# A nanobody against a DUF465 domain-containing protein

The target is a DUF465 domain-containing protein from a Deltaproteobacteria bacterium.

Target sequence: MGTKQAREGDGVNEATQHRVEELRGEIARKHKELDDLLLRSETLHPSAYAALRGELEEEIEKRQAELQSLTAVAG

Starting nanobody, numbered sequentially along the chain: QVQLVESGGGLVQAGGSLRLSCAASGSLSGINAMGWYRQAPGKERELVAAIGKYGKGFYADSVKGRFTISRDNAKNTVYLQMNSLKPEDTAVYYCNFLRMIRRGDGIDFEHYWGKGTPVTVSS

Predicted complex (target, then binder):
Amino acid sequence: MGTKQAREGDGVNEATQHRVEELRGEIARKHKELDDLLLRSETLHPSAYAALRGELEEEIEKRQAELQSLTAVAG
Amino acid sequence: QVQLVESGGGLVQAGGSLRLSCAASGSLSGINAMGWYRQAPGKERELVAAIGKYGKGFYADSVKGRFTISRDNAKNTVYLQMNSLKPEDTAVYYCNFLRMIRRGDGIDFEHYWGKGTPVTVSS
């Protein structure tokens, strides 16, 4: 019973794991960009800062949604 | 060399409308925010409006409800629709493109400015 080899799913699982790692890295970089933007926000008009912050937040949200879908399946 | 070129300024009566446009003259990619500033004689330059690449606009209180900023990302062009113009809107209007760039492990900003387009609102 416990000697069955499962080979057909390895490539799919590896591709999914690679995408999960990419998304986590991208999200971390975007959070660092938000921190850096806040540190530099005194050099920007508040409305320019708000426009840039909103862009980064949307990019994080999209990536978090994809990550959630992939990790909910992988479980 | 990239230059921003404004158009659409001029003389208009109070209550009238103008539409400003601003486009880059060369190849320019990765623009995060576009905006309009204005400067009246003897006054500091002030932001009028800014817009991010996903289309959300941000406005100075003095123009909310009267002015609308928009952008066409494919044309690298920003617009300012100015309605219900008042004499206090008289100024030279400047467009600004803002790019975030990576600098080591931080960020910096590149600003591109137009030469300005005069707007005069007569009473």

All structures and outcomes here are computed rather than measured, and each effect reflects how a predicted interface is rated.

## The CDR2 contacts

The first candidate carries F58V. In the starting design, binder Phe58 rests against target Ser47, Ala50 and Ala51. This candidate underperforms the start by a wide margin in silico, and no reliable binding mode emerges. Valine may be too short to cover these small residues.

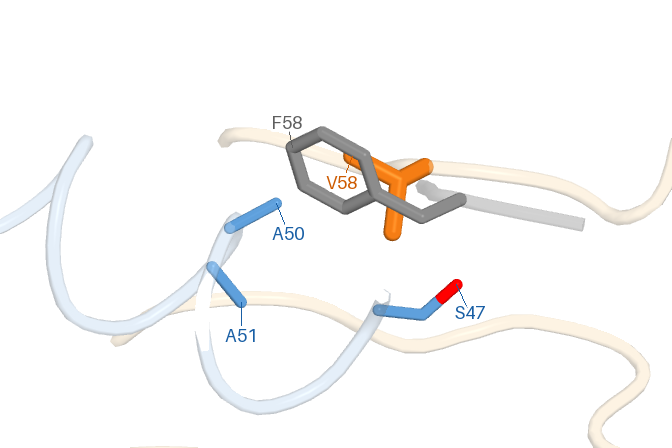
F58V beside target Ser47, Ala50 and Ala51, with the old side chain gray, the new one orange and target residues blue. Dashes in these pictures mark polar contacts in a single prediction; the text follows the consensus of the predictions, so the two can differ.

F58D+D105E replaces the same ring along with binder Asp105, whose backbone hydrogen-bonds to target Lys32. In silico the pair is level with the start, which remains the incumbent. Asp58 touches and hydrogen-bonds to target Ser47, and Glu105 keeps the backbone bond. A polar contact may compensate for the lost ring, though the two effects cannot be separated.

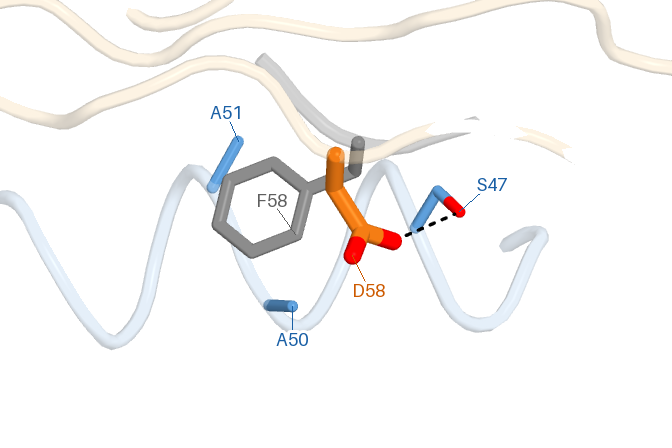
F58D with target Ser47, Ala50 and Ala51.

Y54S+R102L alters two loops. Binder Tyr54 lies along target Glu55, Glu58 and Glu59, hydrogen-bonding to the last, while binder Arg102 forms a salt bridge with target Glu33 near the like-charged Arg29. The candidate underperforms in silico. Its placement is uncertain, and either the lost ring or the lost charge could be responsible.

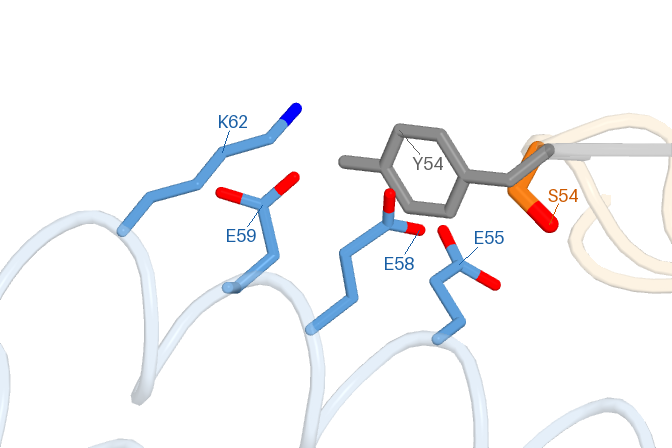
Y54S with target Glu55, Glu58, Glu59 and Lys62.

G52Y adds a ring where binder Gly52 only grazes target Ala51. It outperforms the start in silico and becomes the incumbent. Tyr52 covers target Ser47, Ala48 and Ala51, hydrogen-bonding to Ser47 and the Ala48 backbone. Small target side chains probably leave room for the ring, whose contacts seem to outweigh those that binder Leu47, Ala50 and Lys53 give up.

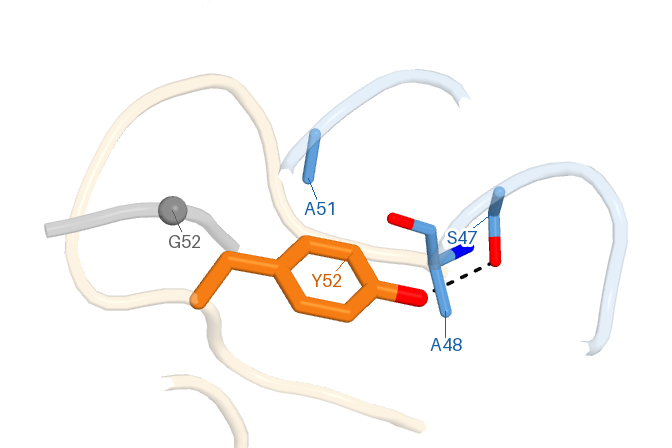
G52Y with target Ser47, Ala48 and Ala51.

F58N returns to binder Phe58, which now leans on target His45 and Ser47. In silico it severely underperforms the incumbent, leaving no dependable model of the complex. Lost ring packing is a plausible cost, but the contacts do not explain why the similarly sized aspartate is tolerated in the earlier pair.

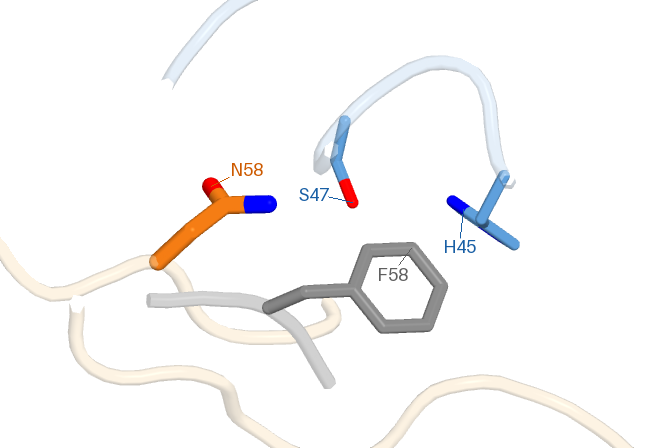
F58N with target His45 and Ser47.

## Side-chain bulk across the three loops

I107V trims a CDR3 residue that touches target Glu33, Asp36 and Leu37 and makes backbone hydrogen bonds to Asp36 and Arg40. The candidate outperforms in silico and takes over as incumbent. Val107 retains the Glu33 and Leu37 contacts and the Asp36 bond, while the backbones of binder Arg103 and Gly104 now bond to target Glu33. The smaller side chain may let the loop settle closer.

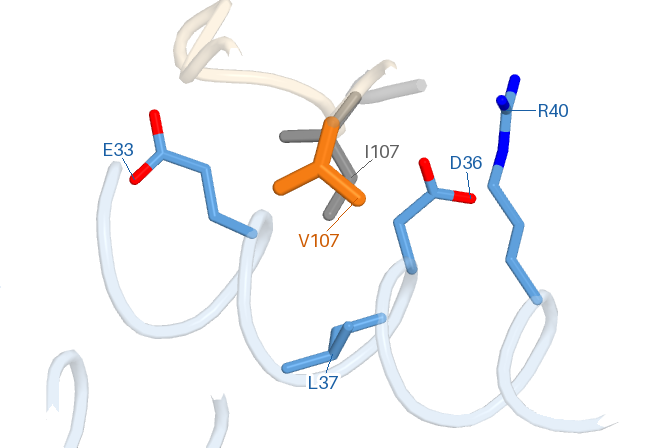
I107V with target Glu33, Asp36, Leu37 and Arg40.

Y52G removes the binder ring that covers target Ser47, Ala48 and Ala51. Against the incumbent, it underperforms heavily in silico. The nanobody no longer docks convincingly, suggesting that this version depends on having that patch covered.

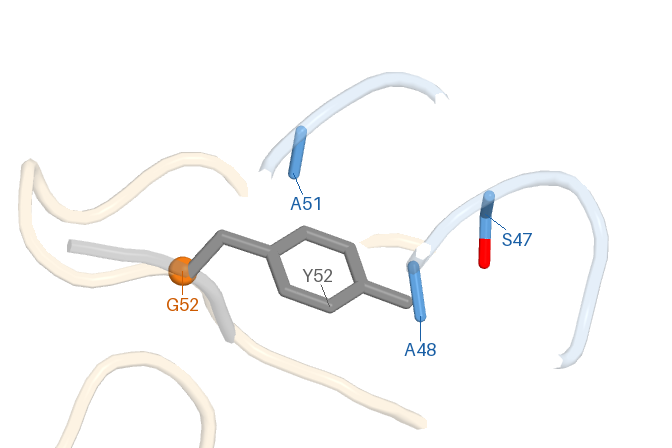
Y52G laid onto the earlier design's pose, with target Ser47, Ala48 and Ala51.

A33I+Y52G combines the same removal with a larger side chain at binder Ala33, a CDR1 residue with no consistent target contact. Together they outperform the incumbent in silico, and both are carried forward with Val107. The nanobody shifts, setting Ile33 against target Ala48, Ala51 and Leu52, while Gly52 just brushes target Glu55. Binder Ile31 gains target Leu56 and Glu59 as binder Asn32 loses its contacts. Since Y52G alone fares so poorly, Ile33 appears responsible, covering much of the tyrosine's patch from another loop.

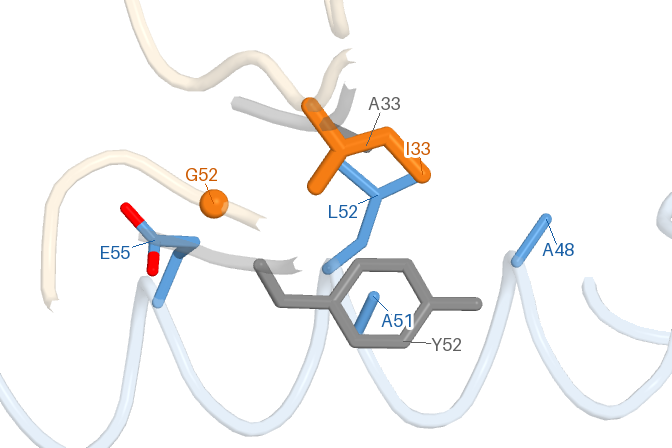
A33I+Y52G with target Ala48, Ala51, Leu52 and Glu55, the old binder laid onto the new pose.

## CDR3 around target Leu37 and Arg40

V107E introduces a charge at binder Val107, which now touches target Asp36 and bonds through its backbone to Arg40. The result underperforms sharply in silico, with no trustworthy docking arrangement. Although target Arg40 is close, repulsion from Asp36 and Glu33 probably dominates.

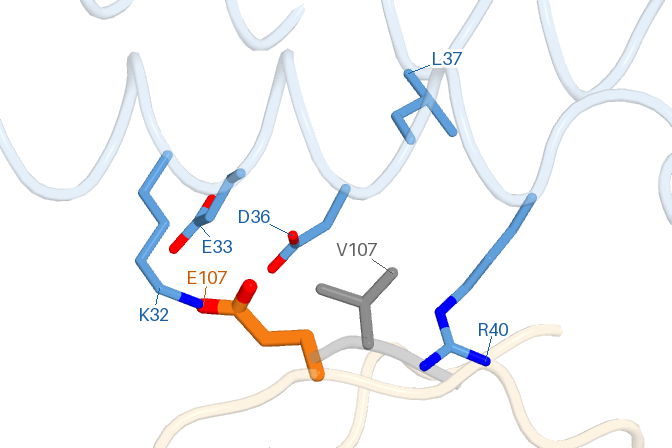
V107E with target Lys32, Glu33, Asp36, Leu37 and Arg40.

G52Q+F109Y changes binder Gly52, at the fringe of target Glu55, and binder Phe109, nestled among target Leu37, Arg40, Leu44 and Leu52. In silico this pair underperforms by a large margin. Its position on the target is unresolved. A hydroxyl may sit badly among leucines, or glutamine may disturb the fit around binder Ile33; neither is isolated.

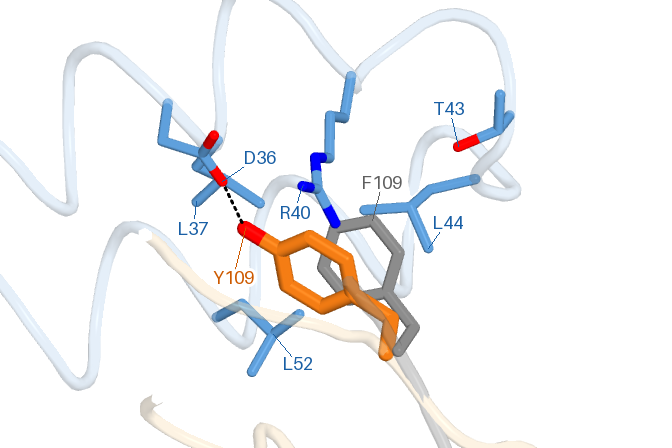
F109Y with target Asp36, Leu37, Arg40, Thr43, Leu44 and Leu52.

F109M alone replaces the binder ring in that leucine-rich site. It greatly underperforms the incumbent in silico and yields no credible complex. Methionine is also hydrophobic, so the site seems to select for the shape of a flat, nonpolar ring.

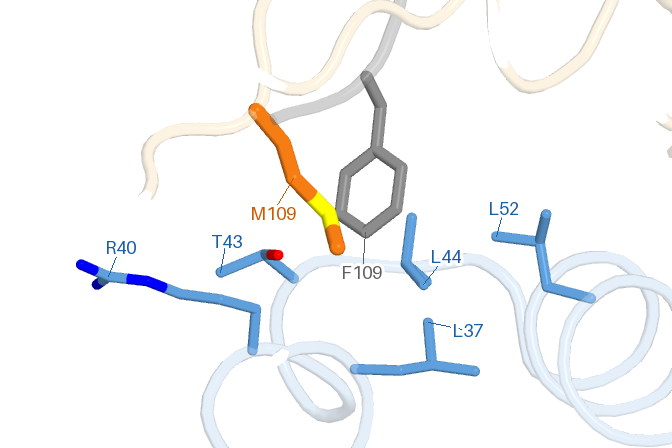
F109M with target Leu37, Arg40, Thr43, Leu44 and Leu52.

## The target's glutamates and their neighbors

Y54E replaces binder Tyr54, which now spans target Glu55, Glu58, Glu59 and Lys62, hydrogen-bonding to Glu59 and, through its backbone, to Glu55. The candidate underperforms drastically in silico. Glu54 makes only glancing contact with target Glu58 and Lys62, and binder Ile31 loses target Glu59. The acidic cluster likely repels another carboxylate.

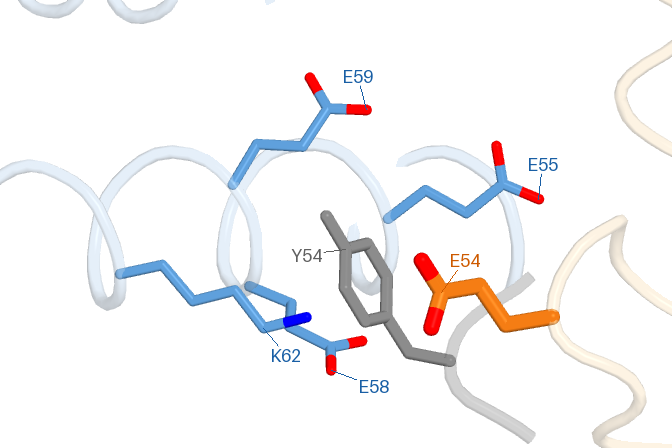
Y54E with target Glu55, Glu58, Glu59 and Lys62.

Y54H sets a smaller ring against the same glutamates. It roughly matches the incumbent in silico and is not retained. His54 keeps the backbone bond, touches target Glu55 and Glu58, and hydrogen-bonds to Glu55 and Lys62. These interactions apparently offset the loss of contact with Glu59.

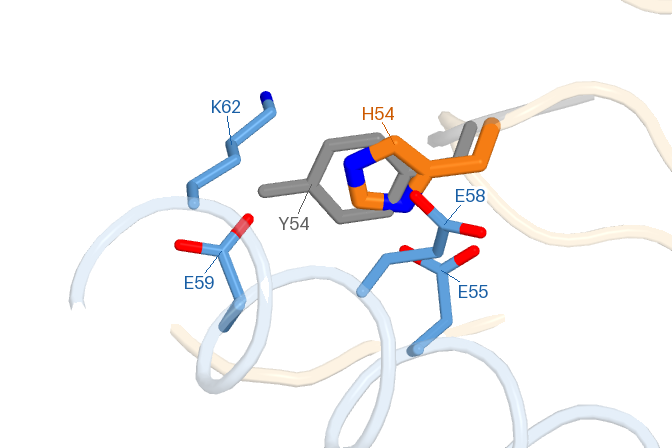
Y54H with target Glu55, Glu58, Glu59 and Lys62.

M100R puts a positive charge at binder Met100, which lies against target Glu33, Leu37 and Leu56. In silico it underperforms the incumbent by far, and the model cannot place it securely. Burying a charge between leucines probably costs more than pairing with Glu33 could repay.

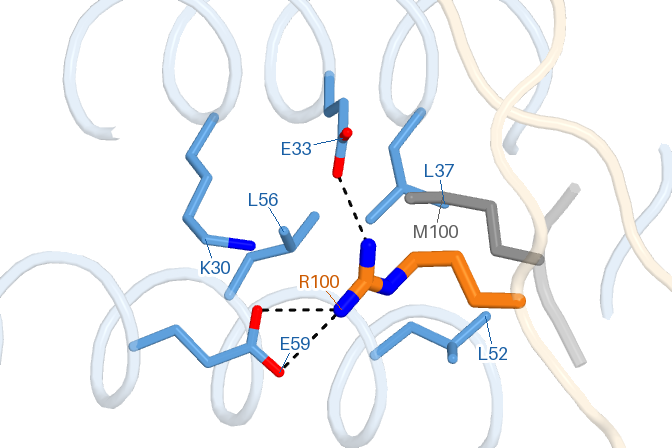
M100R with target Lys30, Glu33, Leu37, Leu52, Leu56 and Glu59.

G52H+Y59L alters two peripheral binder residues: Gly52 skims target Glu55, and Tyr59 skims target Ser47. The combination underperforms in silico. His52 touches target Ala51 and hydrogen-bonds to Glu55, while Leu59 makes no lasting contact. The nanobody shifts, restoring binder Asn32's contacts but pulling Ile31 off target Leu56 and Glu59, and Ile33 off Ala51. Histidine may compete with Ile33 for one patch, although Y59L could contribute.

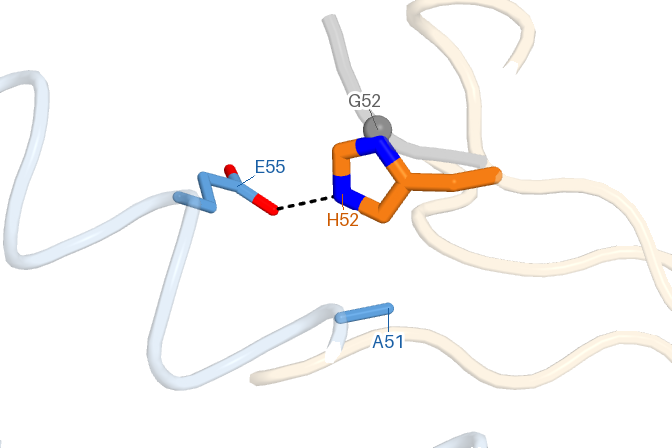
G52H with target Ala51 and Glu55.

Y54R offers a positive charge to the glutamates that binder Tyr54 covers. In silico it is on a par with the incumbent, which stays. Arg54 forms a salt bridge with target Glu55, touches Glu58 and hydrogen-bonds to the backbone of target Gly54. The favorable charge may be balanced by lost packing, both on target Glu59 and Lys62 and between binder Met100 and target Leu56.

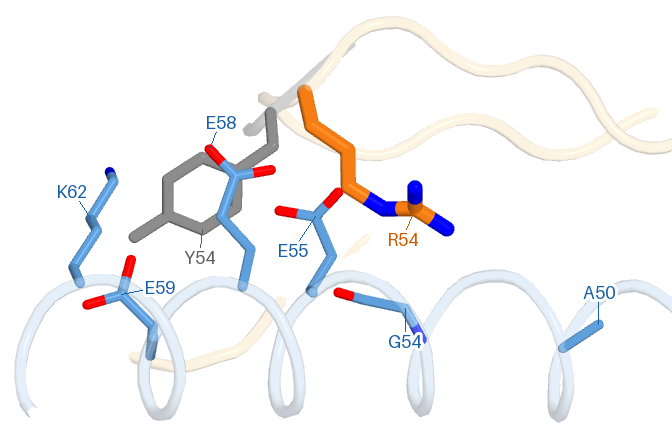
Y54R with target Ala50, Gly54, Glu55, Glu58, Glu59 and Lys62.

## What the target asks of a binder

The best design overall is A33I+I107V, with binder position 52 back to glycine. It far outperforms the start in silico, and its interface is predicted with confidence.

Final sequence: QVQLVESGGGLVQAGGSLRLSCAASGSLSGINIMGWYRQAPGKERELVAAIGKYGKGFYADSVKGRFTISRDNAKNTVYLQMNSLKPEDTAVYYCNFLRMIRRGDGVDFEHYWGKGTPVTVSS

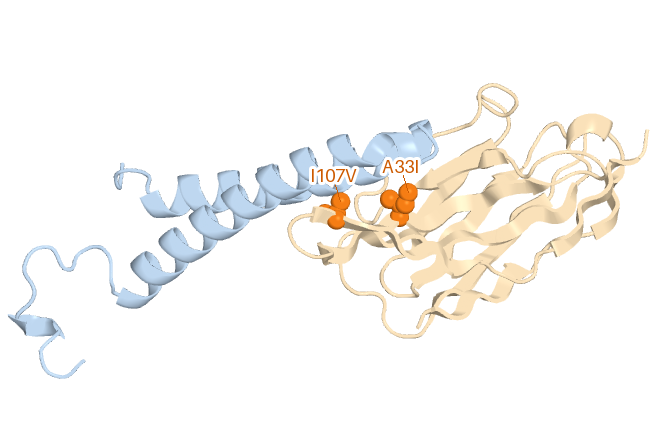
The final complex, with the target pale blue, the binder pale orange and side chains that differ from the start as orange spheres.

The predictions favor a nonpolar center, with binder Phe109 and Met100 against the target's leucines. Methionine at 109 and arginine at 100 are best avoided. Target Ala48 and Ala51 call for cover, either from binder Tyr52 or, better, from Ile33 with glycine at 52. Once Ile33 is present, both candidates that enlarge position 52 lose ground, though each carries a second mutation.

At binder position 107, the predictions prefer compact valine to isoleucine and strongly disfavor glutamate. Position 54 accepts tyrosine, histidine or arginine, sizable hydrogen-bond donors suited to the target's glutamates, but not another glutamate. Phenylalanine is the safest choice at 58, where valine and asparagine fare poorly and aspartate holds level in its only trial, alongside D105E.

Around this center, the final model pairs binder Lys53 with target Glu59, binder Arg102 with target Glu33 and Asp36, and binder Asp108 with target Arg40. None is tested alone, but the arrangement fits what the predictions favor overall: close nonpolar packing on the leucines and alanines, complementary charges at the rim, and no added acid facing the target's acidic clusters.